An arginine in a loop of RstA, a transcriptional regulatory protein from Legionella, places a positive charge on a binding site otherwise rich in leucines and small polar groups. The binder is a nanobody, and each chain is numbered sequentially rather than by an antibody scheme. Every structure and outcome here is computed, not measured.

Target: MKARIEALLRRPNLVNNQNQFHFGNFSINFSTKSVQLFDEEISISTSDFEMLALLVKNHDRLLSRDSIMYALSGHEYDGVDRGIDLKISRLRKALNDNNKKPYRIKTIHKKGYIFVSAAWE

Starting nanobody: QVQLQESGGGLVQPGGSLRLSCAASGLTVSRNDVSWYRQAPGKERELVATTYAGGGVTQYADSVKGRFTISRDNAKNTVSLQMNSLKPEDTAVYYCNLRVVTISGSNDYWGQGTQVTVSS

The two are predicted to dock like this:
């Protein structure tokens, strides 16, 4: 039953799937632009999805605000190069990483942001 | 084509200084993250220092903090590593890494390395 369906799916790889990443109860599909947390689909804008995809593809590595800005510049959807902190705030709300001590998307004071792959249980 | 060329390695006595340089072509250092890694014989390659895109943020390995300084010269499209108070433990091949961070992912580019030897 399940084994045949799972054989048709590519083997889930938590790190190196070109179209998908999975970390605990978090998953993201870059082709469908979909995000799930605890098997529930999370609705976010295309612009916020692109920010999240950038963070996830560089999980556990600091991205400075300037690195994020340069990576997102040239985007047709977002003509505003400022607003990184606002996008992070919206993502934290959508991903239940809200506020007093965000630990899934961490702020490194005066340096930037980091997506913590181990924080999604 | 992206190419990185390291220079400035050599033999130096303990306590001495060296300045490594990484010249980039094909991509600009100002818009990308540039790092120095090192690999000693029998050890894995380890991160030494990073200057992030824009140049306002840097990071250092604890073992080199206070002794090494990473800097960039955007006009020459180079990144340098000033290494002071060198110790025998700093002996390694030093590699320049340029990481391009994009919405489609990230790519790493490596130079061929330059040898630093700290010995009396």
């Amino acid at each position: 039953m399940k084994a045949r369906i799972e054989a048709l799916l590519r083997r889930p790889n938590l790190v190196n799937n070109q179209n998908q990443f999975h970390f605990g109860n978090f998953s993201i599909n870059f082709s469908t632009k979909s995000v799930q947390l605890f098997d529930e689909e999370i609705s976010i804008s295309t612009s916020d999805f692109e920010m999240l995809a950038l963070l996830v593809k560089n999980h556990d590595r600091l991205l400075s605000r300037d690195s994020i800005m340069y990576a997102l510049s040239g985007h047709e959807y977002d003509g505003v190069d400022r607003g990184i902190d606002l996008k992070i705030s919206r993502l934290r709300k959508a991903l239940n990483d809200n506020n007093k001590k965000p630990y899934r998307i961490k702020t490194i004071h005066k340096k930037g942001y980091i997506f913590v792959s181990a924080a999604w249980e | 084509q992206v190419q990185l060329q390291e220079s400035g390695g050599g033999l130096v006595q303990p306590g001495g200084s060296l300045r490594l340089s990484c010249a980039a072509s094909g991509l600009t250092v100002s818009r990308n993250d540039v790092s120095w890694y090192r690999q000693a014989p029998g050890k894995e390659r380890e991160l030494v220092a990073t200057t992030y895109a824009g140049g306002g943020v840097t990071q250092y390995a604890d073992s080199v903090k206070g002794r090494f300084t990473i800097s960039r010269d955007n006009a020459k499209n180079t990144v340098s590593l000033q290494m002071n108070s060198l110790k025998p433990e700093d002996t390694a091949v030093y590699y320049c890494n340029l990481r391009v961070v994009t919405i489609s992912g990230s790519n790493d580019y490596w130079g061929q390395g330059t040898q630093v030897t700290v010995s009396s």

Each design mutates the parent sequence, the best so far, and is compared with it. All mutations are in the binder.

## Design 1: CDR2 and CDR3

Problem: Binder Y52 rests against target L62 and S64, G54 grazes target D66 and Y70, and S106 hydrogen-bonds to target N58. What do Y52F, G54A and S106G do?

Solution: The design ranks far worse, with no reliable placement on the target. Losing hydroxyls or crowding position 54 could be responsible.

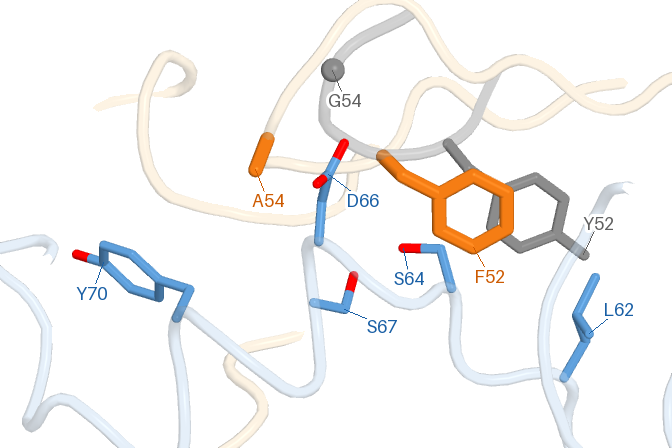
Y52F and G54A near target L62, S64, D66 and Y70, with old side chains gray, new ones orange and target residues blue. Here and below, any dashes link polar atoms that lie close in one sampled model; the description keeps to bonds found in a majority of the models.

## Design 2: position 33

Problem: In CDR1, D33 hydrogen-bonds to target S67. How does D33Q fare?

Solution: It ranks worse, and its binding geometry is uncertain. A longer, neutral side chain may suit S67 and the target's nearby arginine, R61, less well.

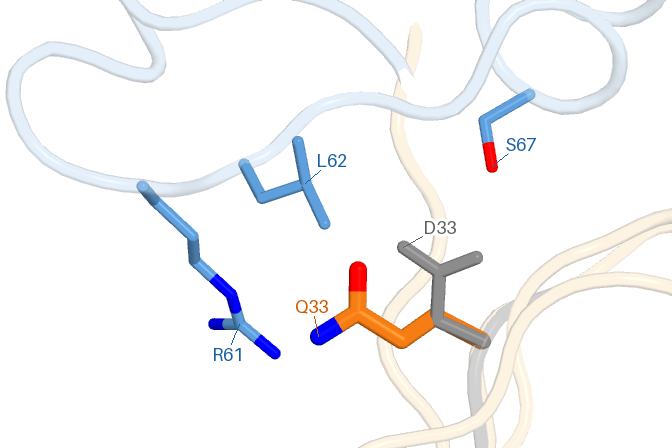
D33Q, laid onto the parent's pose, near target R61, L62 and S67.

## Design 3: position 54

Problem: Binder G54 makes only glancing contact with target D66 and Y70. What follows from G54E?

Solution: The mutation is computed to be highly unfavorable, and no dependable pose emerges. Glutamate may repel D66, or the loop may need glycine's small size and flexibility.

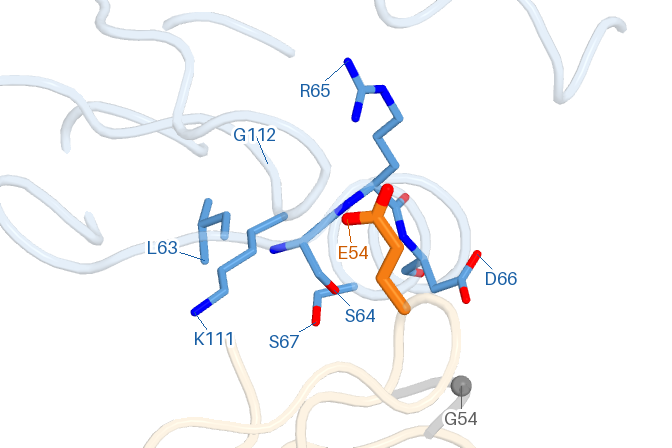
G54E, laid onto the parent's pose, near target S64, R65 and D66.

## Design 4: all three loops

Problem: R31 in CDR1 leans on target Y70, A53 in CDR2 meets target S67 and Y70, and G105 in CDR3 brushes target K57. What about R31K, A53K and G105L?

Solution: Together they are predicted to destabilize the complex greatly, leaving its arrangement unresolved. Bulk at the small positions is a plausible cause.

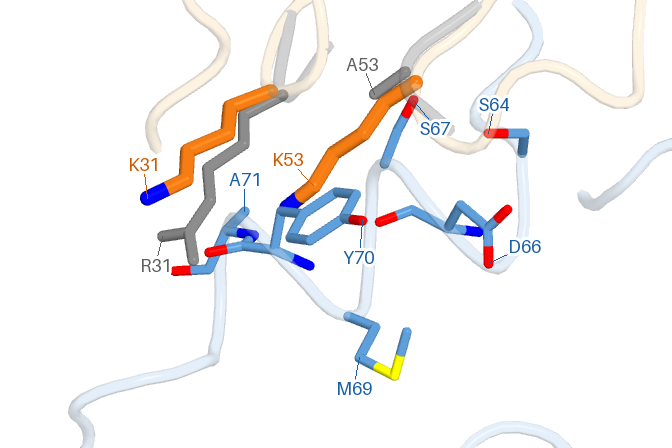
A53K and R31K, laid onto the parent's pose, near target S67 and Y70.

## Design 5: CDR1 and CDR3

Problem: Binder R31 contacts target Y70, and T102 skims target L54 and A71. R99 hydrogen-bonds to target N58 and lies against the like-charged R61. How do R31G, R99E and T102V rank?

Solution: They rank far worse, without a trustworthy pose. Any benefit from reversing the charge may be outweighed by losing the contacts with Y70 or N58.

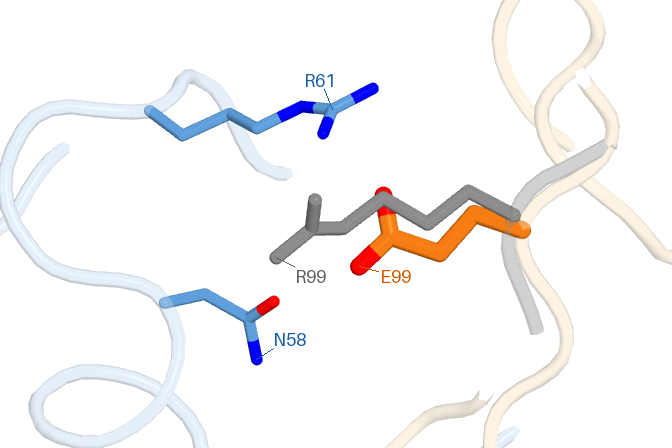
R99E, laid onto the parent's pose, near target N58 and R61.

## Design 6: position 103

Problem: Binder I103 touches target L72, and its backbone hydrogen-bonds to target K57. What does I103V change?

Solution: The ranking is about the same, so the parent stays. Valine keeps both interactions, suggesting that the extra carbon is dispensable. Binder T58 also gains a backbone hydrogen bond to target K111.

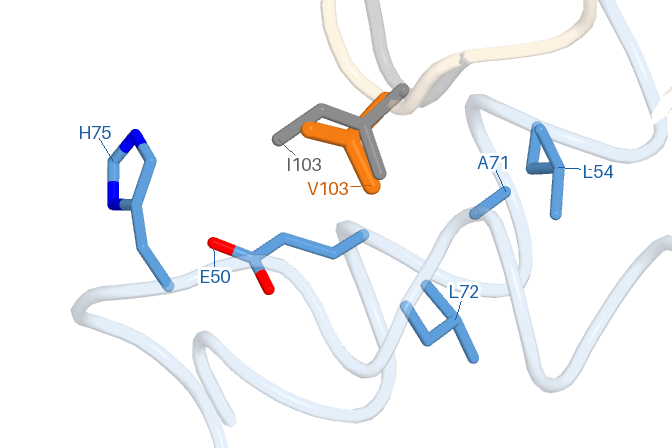
I103V near target L54, A71 and L72.

## Design 7: position 30

Problem: Binder S30 only just reaches target Y70. What is the effect of S30Y?

Solution: It is computed to be roughly neutral and is not kept. The tyrosine hydrogen-bonds to Y70, and the T58 bond to target K111 reappears. These contacts do not explain the unchanged ranking.

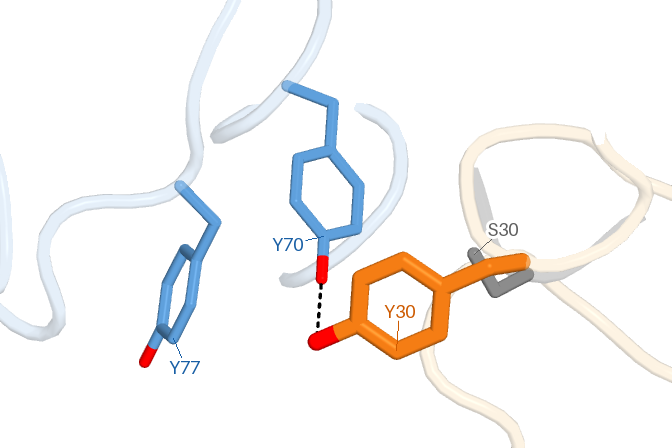
S30Y near target Y70 and Y77.

## Design 8: position 108

Problem: In CDR3, D108 makes marginal contact with target R61. How does D108E compare?

Solution: It ranks better and becomes the parent sequence. E108 forms a salt bridge with R61, probably thanks to its longer reach, and binder R99 gains a hydrogen bond to the backbone of target L62. The T58 bond appears too, but it also accompanied neutral designs.

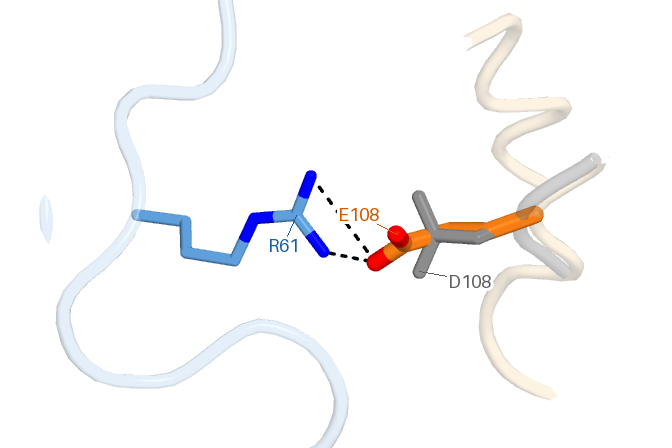
D108E near target R61, with the old binder laid onto the new pose.

## Design 9: positions 31, 52 and 105

Problem: Binder R31 rests on target Y70, Y52 covers target L62 and S64, and G105 grazes target K57 and N58. What do R31K, Y52G and G105A do?

Solution: The combination is computed to be very unfavorable, and the binder cannot be placed with confidence. Removing the ring at 52 is one suspect, though nothing here isolates it.

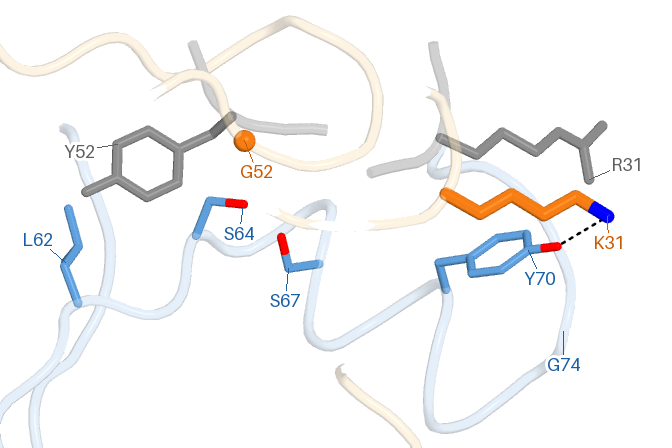
R31K and Y52G near target L62, S64 and Y70.

## Design 10: position 52

Problem: What happens when Y52D alone replaces the ring that lies against target L62 and S64?

Solution: The design ranks far worse and lacks a reliable pose. Aspartate is a poor partner for leucine and could repel target D66. Since the designs carrying phenylalanine or glycine also rank poorly, both ring and hydroxyl may matter, although those had other mutations.

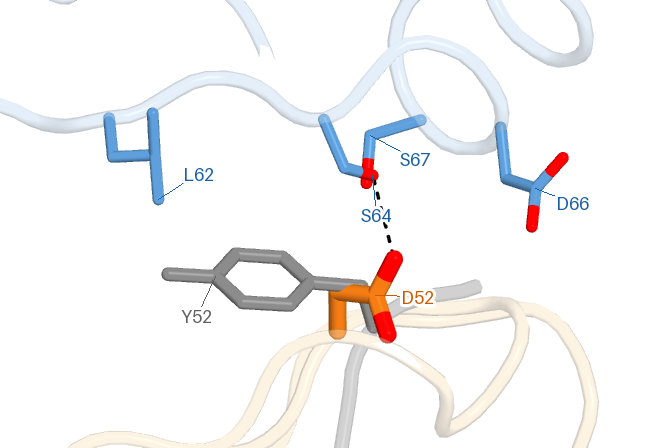
Y52D near target L62, S64 and D66.

## Design 11: position 102

Problem: Binder T102 lightly touches target L54 and A71. What comes of T102S?

Solution: Predicted stability is essentially unchanged, and the parent stands. Serine makes the same faint contacts, so threonine's methyl group seems to contribute little.

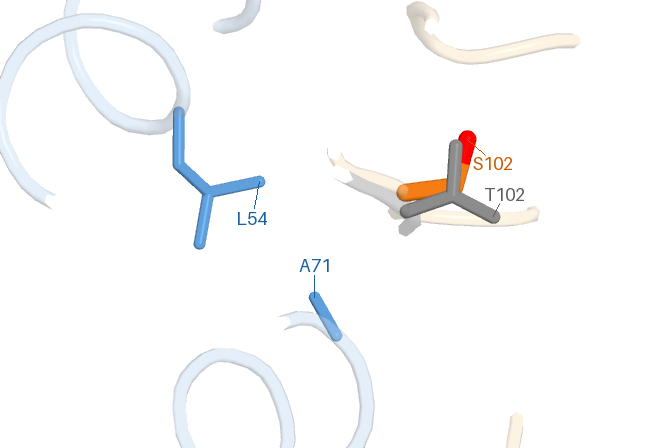
T102S near target L54 and A71.

## Design 12: positions 53, 54 and 101

Problem: Binder A53 sits against target S67 and Y70, G54 skims target D66 and Y70, and V101 meets target L63. How do A53L, G54I and V101T fare?

Solution: A large destabilization is predicted, with no well-defined complex. CDR2 may have little room beside this helix, and threonine brings a hydroxyl to a hydrophobic contact.

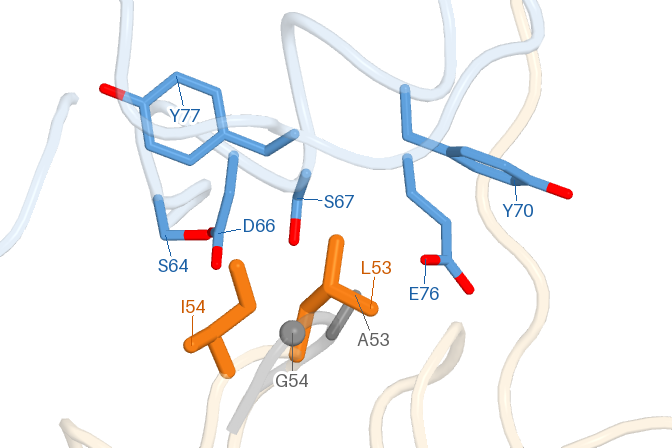
A53L and G54I near target D66, S67 and Y70.

## Design 13: along CDR3

Problem: Binder R99 lies against target R61 and hydrogen-bonds to the backbone of target L62. The S104 backbone bonds to target K57, while N107 has no steady partner. What do R99Y, S104Y and N107S do?

Solution: This design ranks far better and becomes the parent sequence. The pose shifts: Y99 lies against target V15 and R61 and hydrogen-bonds to N58, S107 contacts target N13, and Y104 only grazes K57. Binder S106 and E108 form backbone-to-backbone hydrogen bonds with target V15 and N13, respectively. The salt bridge with R61 passes from E108 to binder D33, and V101 loses target L63.

Relief of arginine repulsion and the new backbone pairing probably both help, but no single mutation can be credited.

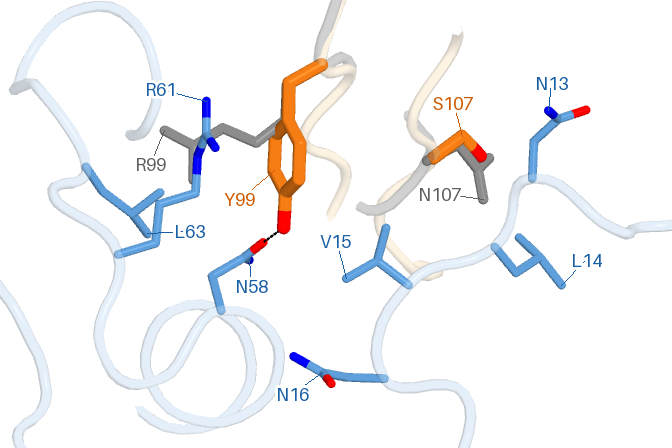
R99Y and N107S near target N13, V15, N58 and R61.

## Design 14: position 99

Problem: Binder Y99 touches target V15 and R61 and hydrogen-bonds to N58. What is the result of Y99I?

Solution: It ranks far worse. In a shifted pose, isoleucine keeps only R61. Binder I103 loses target K57 and L72, and S106 loses its bond to V15. Contacts gained by V101 with target L63 and by T102 with target N58 do not compensate. Tyrosine's reach and hydroxyl appear to hold the loop in place.

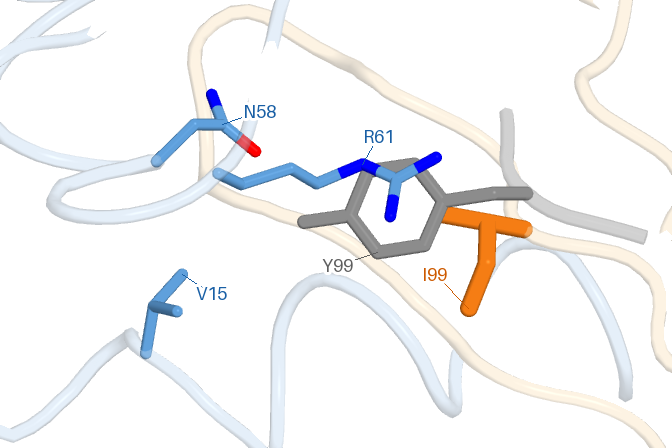
Y99I near target V15, N58 and R61.

## Design 15: positions 31, 99 and 101

Problem: Binder R31 contacts target Y70, Y99 spans target V15, N58 and R61, and V101 rests on target L54. What about R31M, Y99S and V101L?

Solution: The set is computed to be strongly unfavorable, and its pose is uncertain. Serine is probably too short to stand in for tyrosine, though the other mutations may contribute.

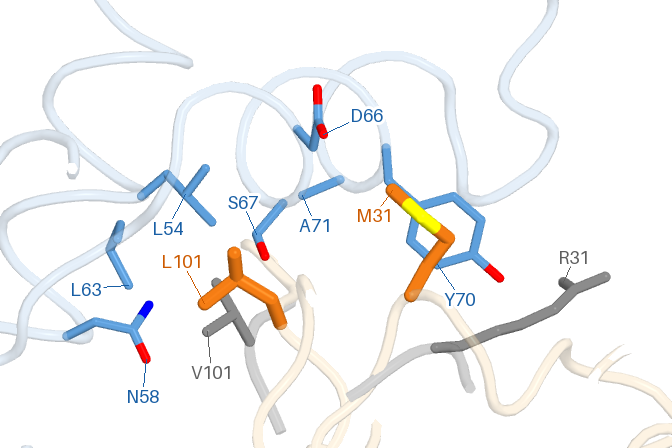
V101L and R31M near target L54, L63 and Y70.

## Design 16: position 106

Problem: Binder S106 pairs with the backbone of target V15 and hydrogen-bonds to target N58. How does S106P rank?

Solution: It ranks worse. Proline merely brushes target K57 and N58, and its lack of both a backbone NH and a hydroxyl likely explains the missing bonds. Binder V101 regains target L63, but Y99 loses V15, I103 loses L72, and E108 loses its backbone pairing with N13.

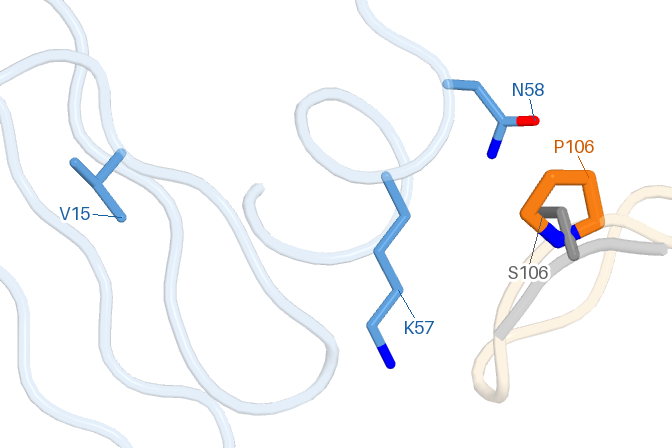
S106P near target V15, K57 and N58.

## Design 17: positions 30, 99 and 101

Problem: Binder S30 grazes target Y70, Y99 engages target V15, N58 and R61, and V101 touches target L54. What do S30K, Y99N and V101A do?

Solution: They are predicted to destabilize the complex markedly. The pose shifts, N99 keeps only R61, and K30 and A101 make just faint contacts. Binder Y104 gains a backbone bond to target K57, but I103 loses L72, S106 loses its bond to N58, and E108 its pairing with N13. Smaller side chains at 99 and 101 probably leave CDR3 poorly supported.

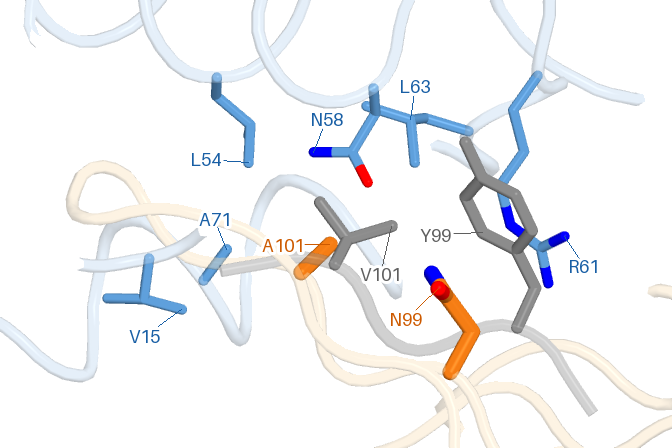
Y99N and V101A near target V15, L54, N58 and R61.

## What the target wants

The best is design 13, which carries D108E, R99Y, S104Y and N107S. It ranks far better than the start, and its interface is predicted with confidence.

Final nanobody: QVQLQESGGGLVQPGGSLRLSCAASGLTVSRNDVSWYRQAPGKERELVATTYAGGGVTQYADSVKGRFTISRDNAKNTVSLQMNSLKPEDTAVYYCNLYVVTIYGSSEYWGQGTQVTVSS

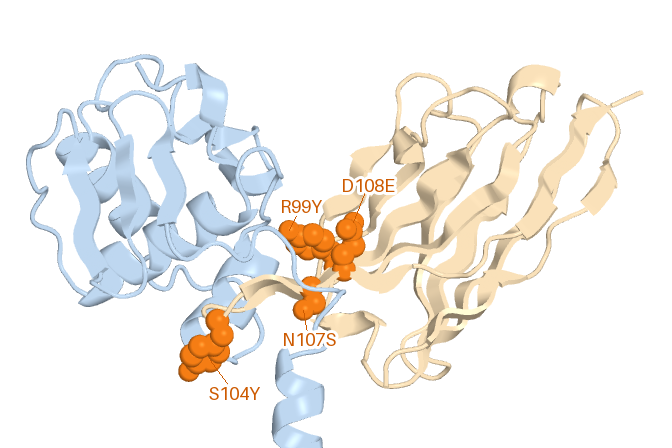
The final complex, with the target pale blue, the binder pale orange and side chains that differ from the start as orange spheres.

The predictions favor a tyrosine at binder position 99, reaching target V15, N58 and R61, and an aspartate at 33 to pair with R61 and S67. They favor serine at 106 and a CDR3 backbone free to bond with target N13 and V15. Modest hydrophobic side chains at 101 and 103 meet target L54 and L72, with valine sufficient at 103.

In CDR2, they favor tyrosine at 52 against target L62 and S64, and glycine at 54. Binder A53 and R31 contact target Y70, and binder V57 contacts K111, but none is tested alone. Positions 30 and 102 tolerate the single mutations tried.

The predictions argue against acids at 52 or 54, glutamine at 33, proline at 106 and smaller replacements for Y99. Less certainly, they also disfavor added bulk at 53 and 54.